# Side-chain replacements in a minibinder against the relaxosome protein MobC

A lone tryptophan stands among the isoleucines and leucines of a largely helical surface on MobC, a bacterial plasmid mobilization relaxosome protein. This surface was the target of a 71-residue minibinder. All structures and outcomes described here are predictions from a structural model, plausible but untested by experiment.

Target sequence: MESMGKEPFRVRDRQLKIWVTDYEYKLIQERMKISGSATLREFMLDAATNGFLINVDYSDIKALAYEINKIGNNINQIAHKINSEGLVYKSQIEDVQEDINMIWKLLRSKFYQIP

Starting binder sequence: HKSIIEVLAPPLSKASRLLKELKKAAGDKEKAKSILKKIRKRARAIALYLKGLNGDEEAAKRFRAIIKELE

Predicted complex (target, then binder):
Amino acid sequence: MESMGKEPFRVRDRQLKIWVTDYEYKLIQERMKISGSATLREFMLDAATNGFLINVDYSDIKALAYEINKIGNNINQIAHKINSEGLVYKSQIEDVQEDINMIWKLLRSKFYQIP
Amino acid sequence: HKSIIEVLAPPLSKASRLLKELKKAAGDKEKAKSILKKIRKRARAIALYLKGLNGDEEAAKRFRAIIKELE
């Protein structure tokens, strides 16, 4: 029976395995490049153990995306009005400004005040 | 490692200034279209940035390209 007991002790002696899609793999690789991590192991351990996403809440990202989507819709409406009538209504401009103001409120309340 | 506010503040600030210009140009169809195009480009960049944060690498690439053009 093999029990030589001479094998070097591994500092990391537990293995984690995950299956990922091609899309997930590409995302992981790009995040690794952005973070400056030299290896996949380093990146994954740092992300999992240090919790470095402190400044971003997924729900807050969704709120920002919602406001940007409203701006996009309002811009499209303005474009159609210009093309069809040659006019821009003040209320349409104000709607876009209000959406931008809401984005500023979200940024100041959720992201700027983290010490 | 720029924060979300550091990344988004420049395009948001410019969009607000462009809205003021659009208001002044409301009677000039071609100028209004030009200004609106600039506003749309910044809104698009912000949307791409947020998609990139949610894992869309193609969107992240496009955001970086657009921001570089806007410099």

In the starting model, binder helix 1 ran from target F111 and Y112, past W104, to I93. Helix 2 ran back from target I82, past I75 and I68, to Y58. Each trial was made on the best design up to that point, called the parent sequence, and compared with it.

## Helix 2 and its neighbors

The first trial, G55Y, replaced a loop glycine just beyond helix 2 that had no steady contact with the target. It was predicted to be unfavorable for binding and was not kept. The variant could not be placed reliably, so contacts offer no explanation, although a turn may need the backbone freedom of glycine.

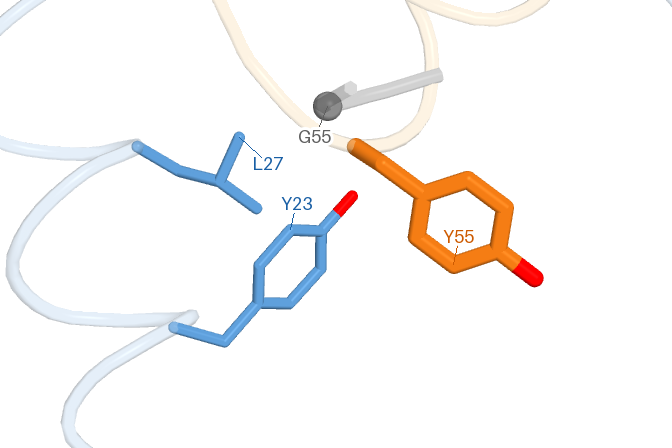
G55Y is overlaid on the earlier pose with target Y23 and L27; in the close-ups, the old side chain is gray, the new one orange and target residues blue. Only one of the repeated predictions is pictured each time, with dashes for its possible hydrogen bonds; the text counts only contacts that most of the models share.

A43I replaced a helix 2 alanine that only grazed target I68, I71 and I75. This variant was predicted to bind much more tightly and became the parent sequence. The isoleucine settled against target I71 and I75, and binder K23 gained a salt bridge with target E94. The branched side chain probably filled a hydrophobic space that a methyl group had left open.

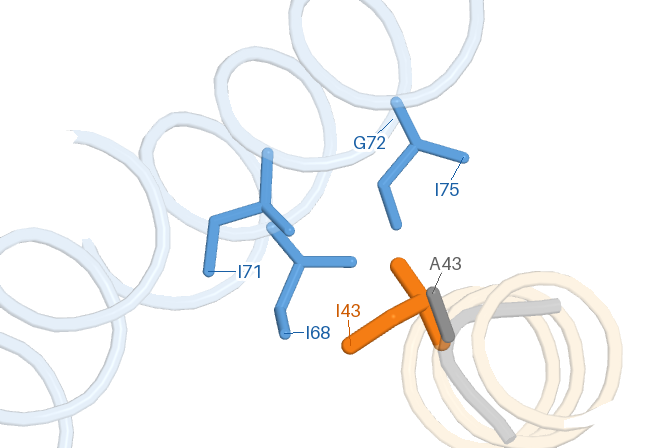
A43I is shown with target I68, I71, G72 and I75.

The next trial combined A15G, L19E and N54D. Binder A15 had lightly touched target I100, L19 had rested on I93, V96 and Q97, and N54 had brushed Y58 and K62. The computed result was far worse than for the parent sequence, which was retained. No dependable pose emerged. Placing a charge against nonpolar residues and a flexible glycine within a helix could both be costly, but the three replacements were not separated.

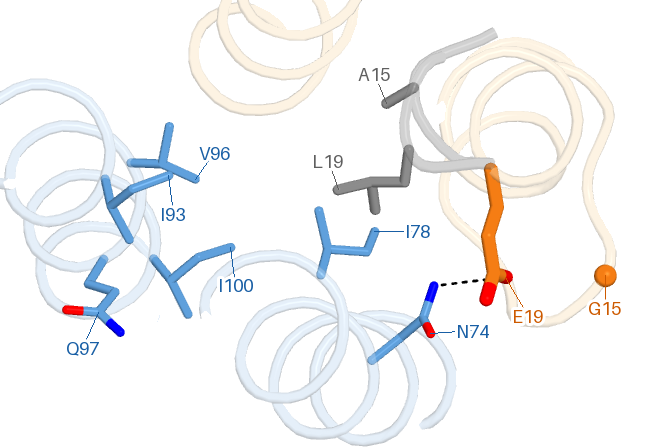
L19E and A15G are shown with target residues including I93, V96, Q97 and I100.

N54M altered only the asparagine at the end of helix 2, which made marginal contact with target Y58 and K62. Predicted affinity stayed about where it was, and the replacement was not adopted. The methionine reached target I61 and binder E57 met target Y58, evidently without much net benefit.

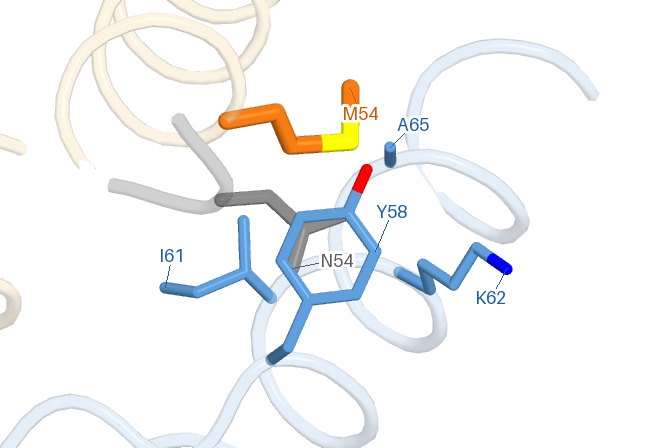
N54M is shown with target Y58, I61, K62 and A65, with the old binder overlaid on the new pose.

N54W put a larger side chain in place of the same lightly engaged asparagine. The variant was expected to bind about as well as the parent sequence and was set aside. The tryptophan contacted target V56, I61 and F111, but the pose shifted. Binder R62 came against target A65 and the like-charged K62, while the binder's I5 lost F111, I46 lost I68 and K23 lost its salt bridge. Gains and losses may have cancelled.

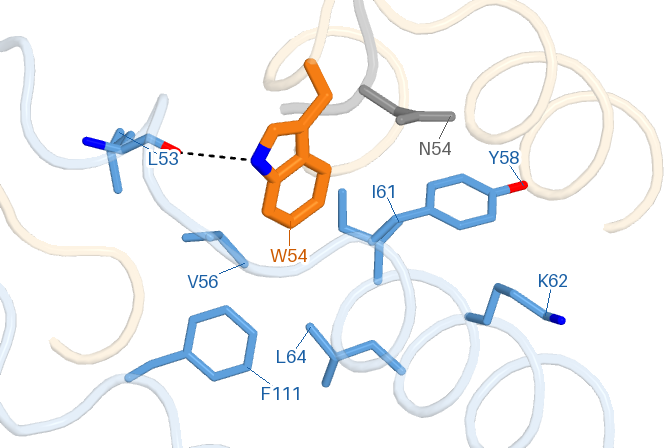
N54W is shown with target residues including V56, I61 and F111.

N54M was then paired with A65E, which replaced a binder helix 3 alanine that had no steady target contact. The pair was predicted to be favorable for binding, and both replacements were carried forward. M54 now lay against target Y58, I61 and K62, whereas E65 made no lasting contact. Since N54M alone had been neutral, the glutamate may have helped indirectly in this combination, but the contacts did not show how.

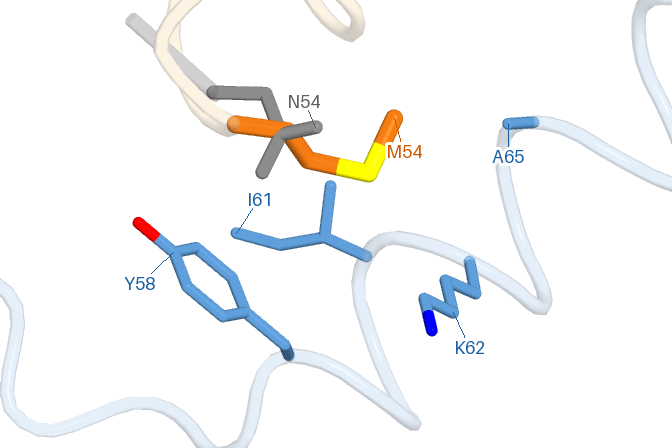
N54M is shown in the double variant with target Y58, I61, K62 and A65.

I46Q replaced a helix 2 isoleucine that rested against target I68. The variant was predicted to bind far less tightly and was discarded. The glutamine kept only a faint contact with I68, suggesting that a polar amide was a poor substitute for close hydrocarbon packing here.

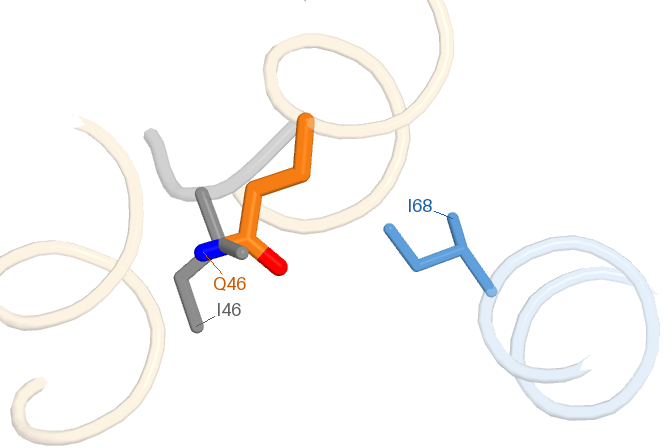
I46Q is shown with target I68.

## The start of helix 1

L8F exchanged the leucine lying against target L107 for an aromatic residue. The computed outcome was worse, so the leucine stayed. The phenylalanine reached target L64 and I103 as well as L107, but the pose moved. Binder A32 gained target I82, while I5 lost L107 and F111, and L22 lost V88. The ring was probably too bulky to fit without displacing other contacts.

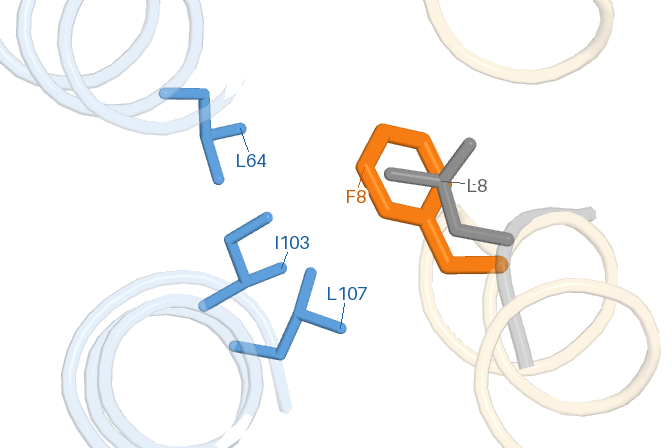
L8F is shown with target L64, I103 and L107.

I5M replaced the isoleucine that contacted target L107, F111 and Y112. Predicted affinity was essentially unchanged, and the parent sequence was kept. The methionine lay against target W104, L107 and R108 instead, apparently trading one set of contacts for another of similar value.

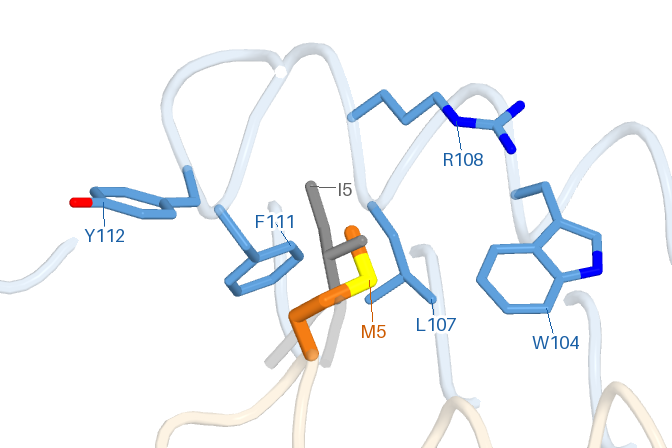
I5M is shown with target W104, L107, R108, F111 and Y112.

## Along both interface helices

A15I, L36V and A47Q were introduced together. The binder alanines at 15 and 47 had skimmed target I100 and I68, respectively, and L36 had sat against I75, I78 and A79. This variant was modelled as binding better and became the parent sequence. I15 made firm contact with target I100, and Q47 lay against I68 while hydrogen-bonding to N69, although V36 touched its neighbors only lightly. Elsewhere, binder K23 gained a hydrogen bond to target Q97, A32 met I82 and I43 met G72. Extending the two alanines plausibly outweighed shortening the leucine, but no replacement could be credited individually.

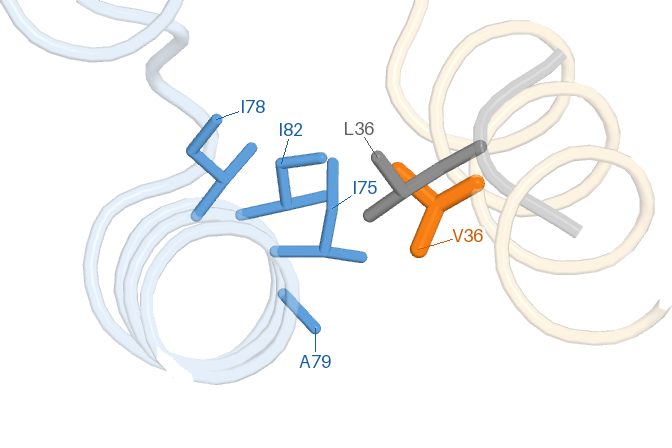
L36V is shown with target I75, I78, A79 and I82.

The following trial comprised A9T, L22G and R40V. Binder A9 had contacted target W104, L22 had contacted I93, and R40 had lain along I75 with a hydrogen bond to N76. The combination was predicted to be unfavorable and was dropped. T9 still met W104, but G22 and V40 scarcely reached their partners, and the hydrogen bond disappeared. New contacts from binder K23 to target K90 and from K29 to G86 apparently did not compensate.

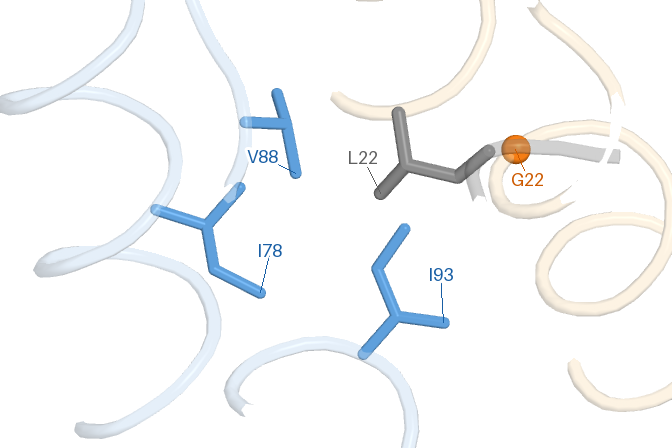
L22G is shown with target I78, V88 and I93.

L8R, K23N and K33V were tested next. Binder L8 had rested on target L107 and K33 on I82, while K23 had contacted I93 and made polar bonds with E94 and Q97. The variant was predicted to bind much less tightly and was not kept. R8 moved to target G51 and F52, N23 retained only I93, and V33 just brushed I82 and N83. Binder I4 also lost target F111, although I5 gained W104. Charging a hydrophobic position and removing the lysine's polar bonds may both have contributed.

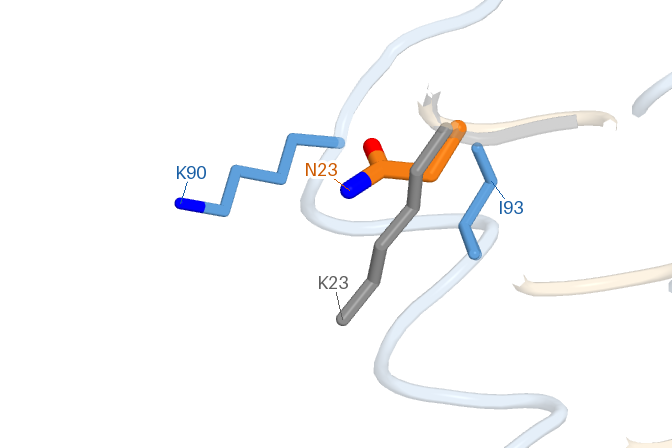
K23N is shown with target K90 and I93, with the old binder overlaid on the new pose.

L12Q and A26L replaced a leucine set against target I103 and W104 and a loop alanine that grazed G86 and V88. The computed result was worse, and neither was retained. Q12 contacted and hydrogen-bonded to W104 but no longer met I103, while L26 reached target V88, K90 and I93. Binder K23 and V36 gained contact with target E94 and A79, but A9, I43 and Q47 lost W104, I71 and I68, respectively. The added interactions seemingly could not repay the lost nonpolar packing.

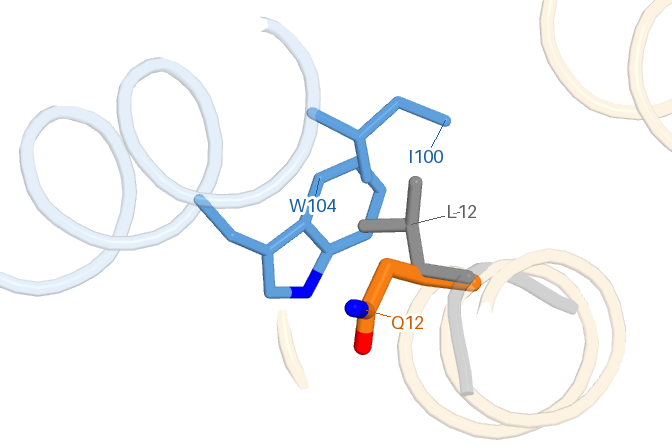
L12Q is shown with target I100 and W104, with the old binder overlaid on the new pose.

Another trial combined K14G, S16T and K51M. Neither binder lysine had a steady target contact, and S16 only skimmed target I100. Predicted affinity stayed about level, and the parent sequence was unchanged. G14 and M51 remained clear of the target and T16 touched I100 just as lightly, consistent with these positions contributing little.

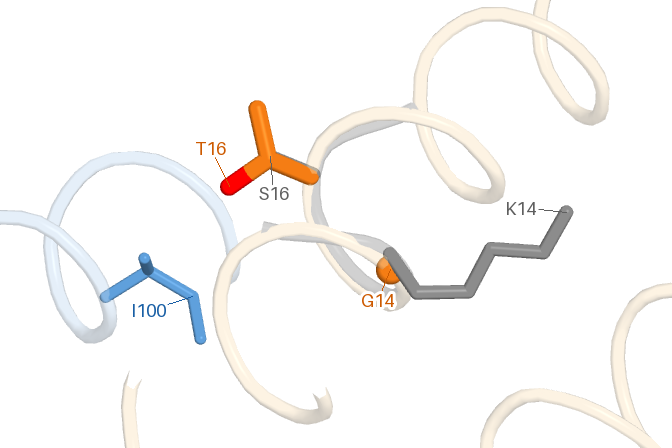
S16T and K14G are shown with target I100, with the old binder overlaid on the new pose.

## Residues facing target I61, I82 and I93

K29D, K33R and L53Y altered both ends of helix 2, where the two lysines had lain against target I82 and the leucine against I61. The variant was expected to bind far worse and was rejected. Its pose was too uncertain to interpret, so the loss could not be traced to a particular contact or replacement.

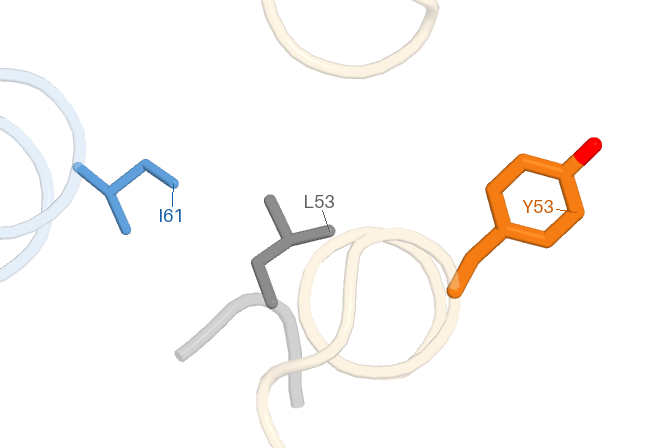
L53Y is overlaid on the earlier pose with target I61.

A32L and K33E replaced two binder residues that both contacted target I82. The pair was predicted to be neutral for binding and was not adopted. L32 kept that contact, whereas E33 only brushed I82 and N83. Binder K29 gained contact with target N83, including a hydrogen bond to its backbone, and K23 came against E94. This edge of the site appeared able to absorb some rearrangement.

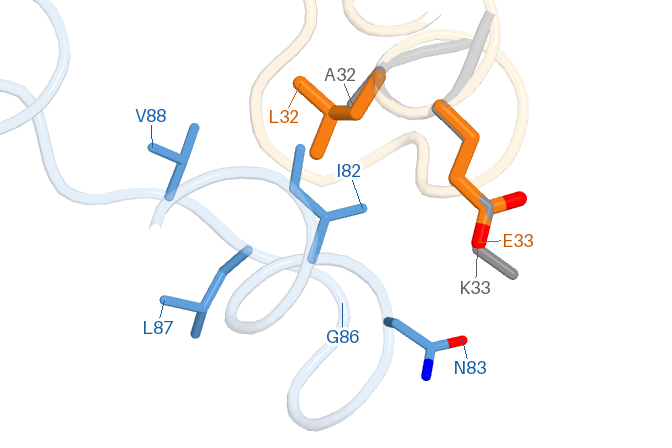
A32L and K33E are shown with target residues including I82, N83 and V88, with the old binder overlaid on the new pose.

L22Y, A26N and L50V were made together. Binder L22 had met target I93, A26 had grazed G86 and V88, and L50 had covered I61, L64 and A65. The variant was predicted to bind less tightly, and the parent sequence stood. Y22 spread over target I78, I82, V88 and I93, but N26 made no steady contact and V50 lost I61. Although binder K29 gained target G86 and V36 gained A79, the K23 salt bridge was lost, as were the contacts of A32 with I82 and M54 with K62. These scattered losses probably outweighed the tyrosine's wider reach.

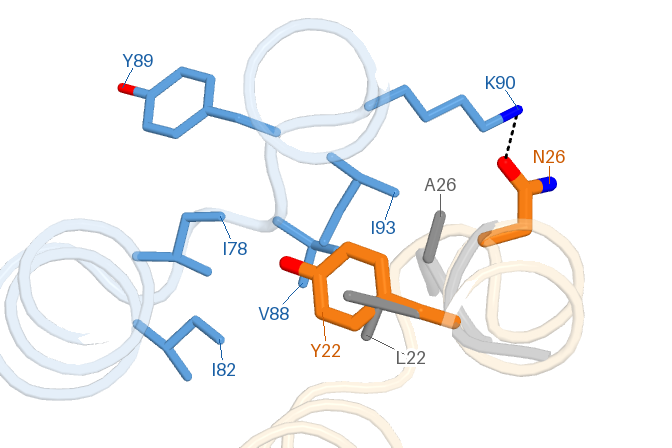
L22Y and A26N are shown with target residues including I78, I82, V88 and I93, with the old binder overlaid on the new pose.

V36L and E65A, both reversions to starting residues, were combined with L53E. Binder V36 had lightly touched target I75, I78, A79 and I82, L53 had rested on I61, and E65 had no steady partner. The computed outcome was about equivalent, and the variant was not carried forward. L36 engaged all four neighbors more fully, but E53 only skimmed target Y58 and I61, and binder A32 lost I82. A65 remained out of contact. Closer packing at one end of helix 2 may have offset looser packing at the other.

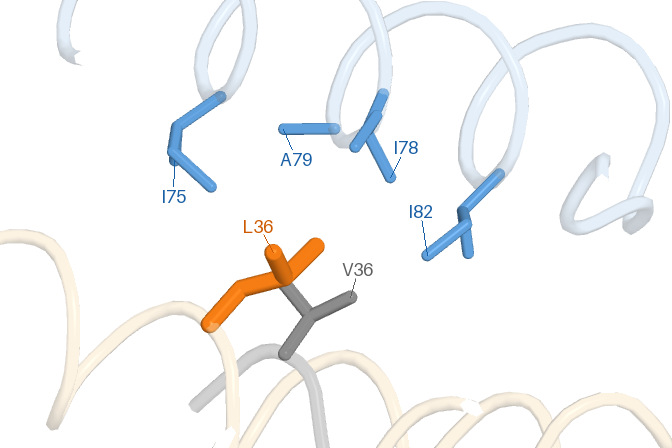
V36L is shown with target I75, I78, A79 and I82.

## The complete interface

The best design overall carried A15I, L36V, A43I, A47Q, N54M and A65E. It was predicted to bind far better than the starting design, and its interface was modelled with confidence.

Final binder sequence: HKSIIEVLAPPLSKISRLLKELKKAAGDKEKAKSIVKKIRKRIRAIQLYLKGLMGDEEAAKRFREIIKELE

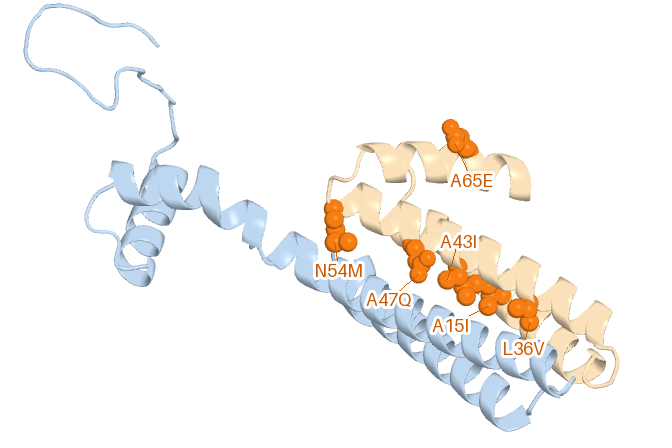
The whole final complex is shown with the target in pale blue, the binder in pale orange and side chains that differ from the start as orange spheres.

The predictions favored a continuous strip of medium-sized aliphatic side chains on two binder helices. On helix 2, the clearest evidence came from single replacements: isoleucine was strongly preferred to alanine at position 43, facing target I71 and I75, and to glutamine at position 46, facing I68. On helix 1, leucine suited position 8 beside target L107 better than phenylalanine did, and position 5 accepted isoleucine or methionine. Combined replacements gave less direct support for binder L12 against target I103 and W104, I15 against I100, L19 and L22 around I93, and L50 over I61, L64 and A65.

The favored design bordered this strip with long polar side chains that both packed and bonded: binder K23 with target E94 and Q97, R40 with N76, and Q47 with N69. Binder positions 32, 33, 36 and 54 appeared more permissive. The predictions argued against putting polar or charged groups in the center of the strip, shortening several packed side chains together, or replacing loop G55 with tyrosine. Large aromatic side chains reached more target residues, but those gains came with losses elsewhere and never with better predicted binding.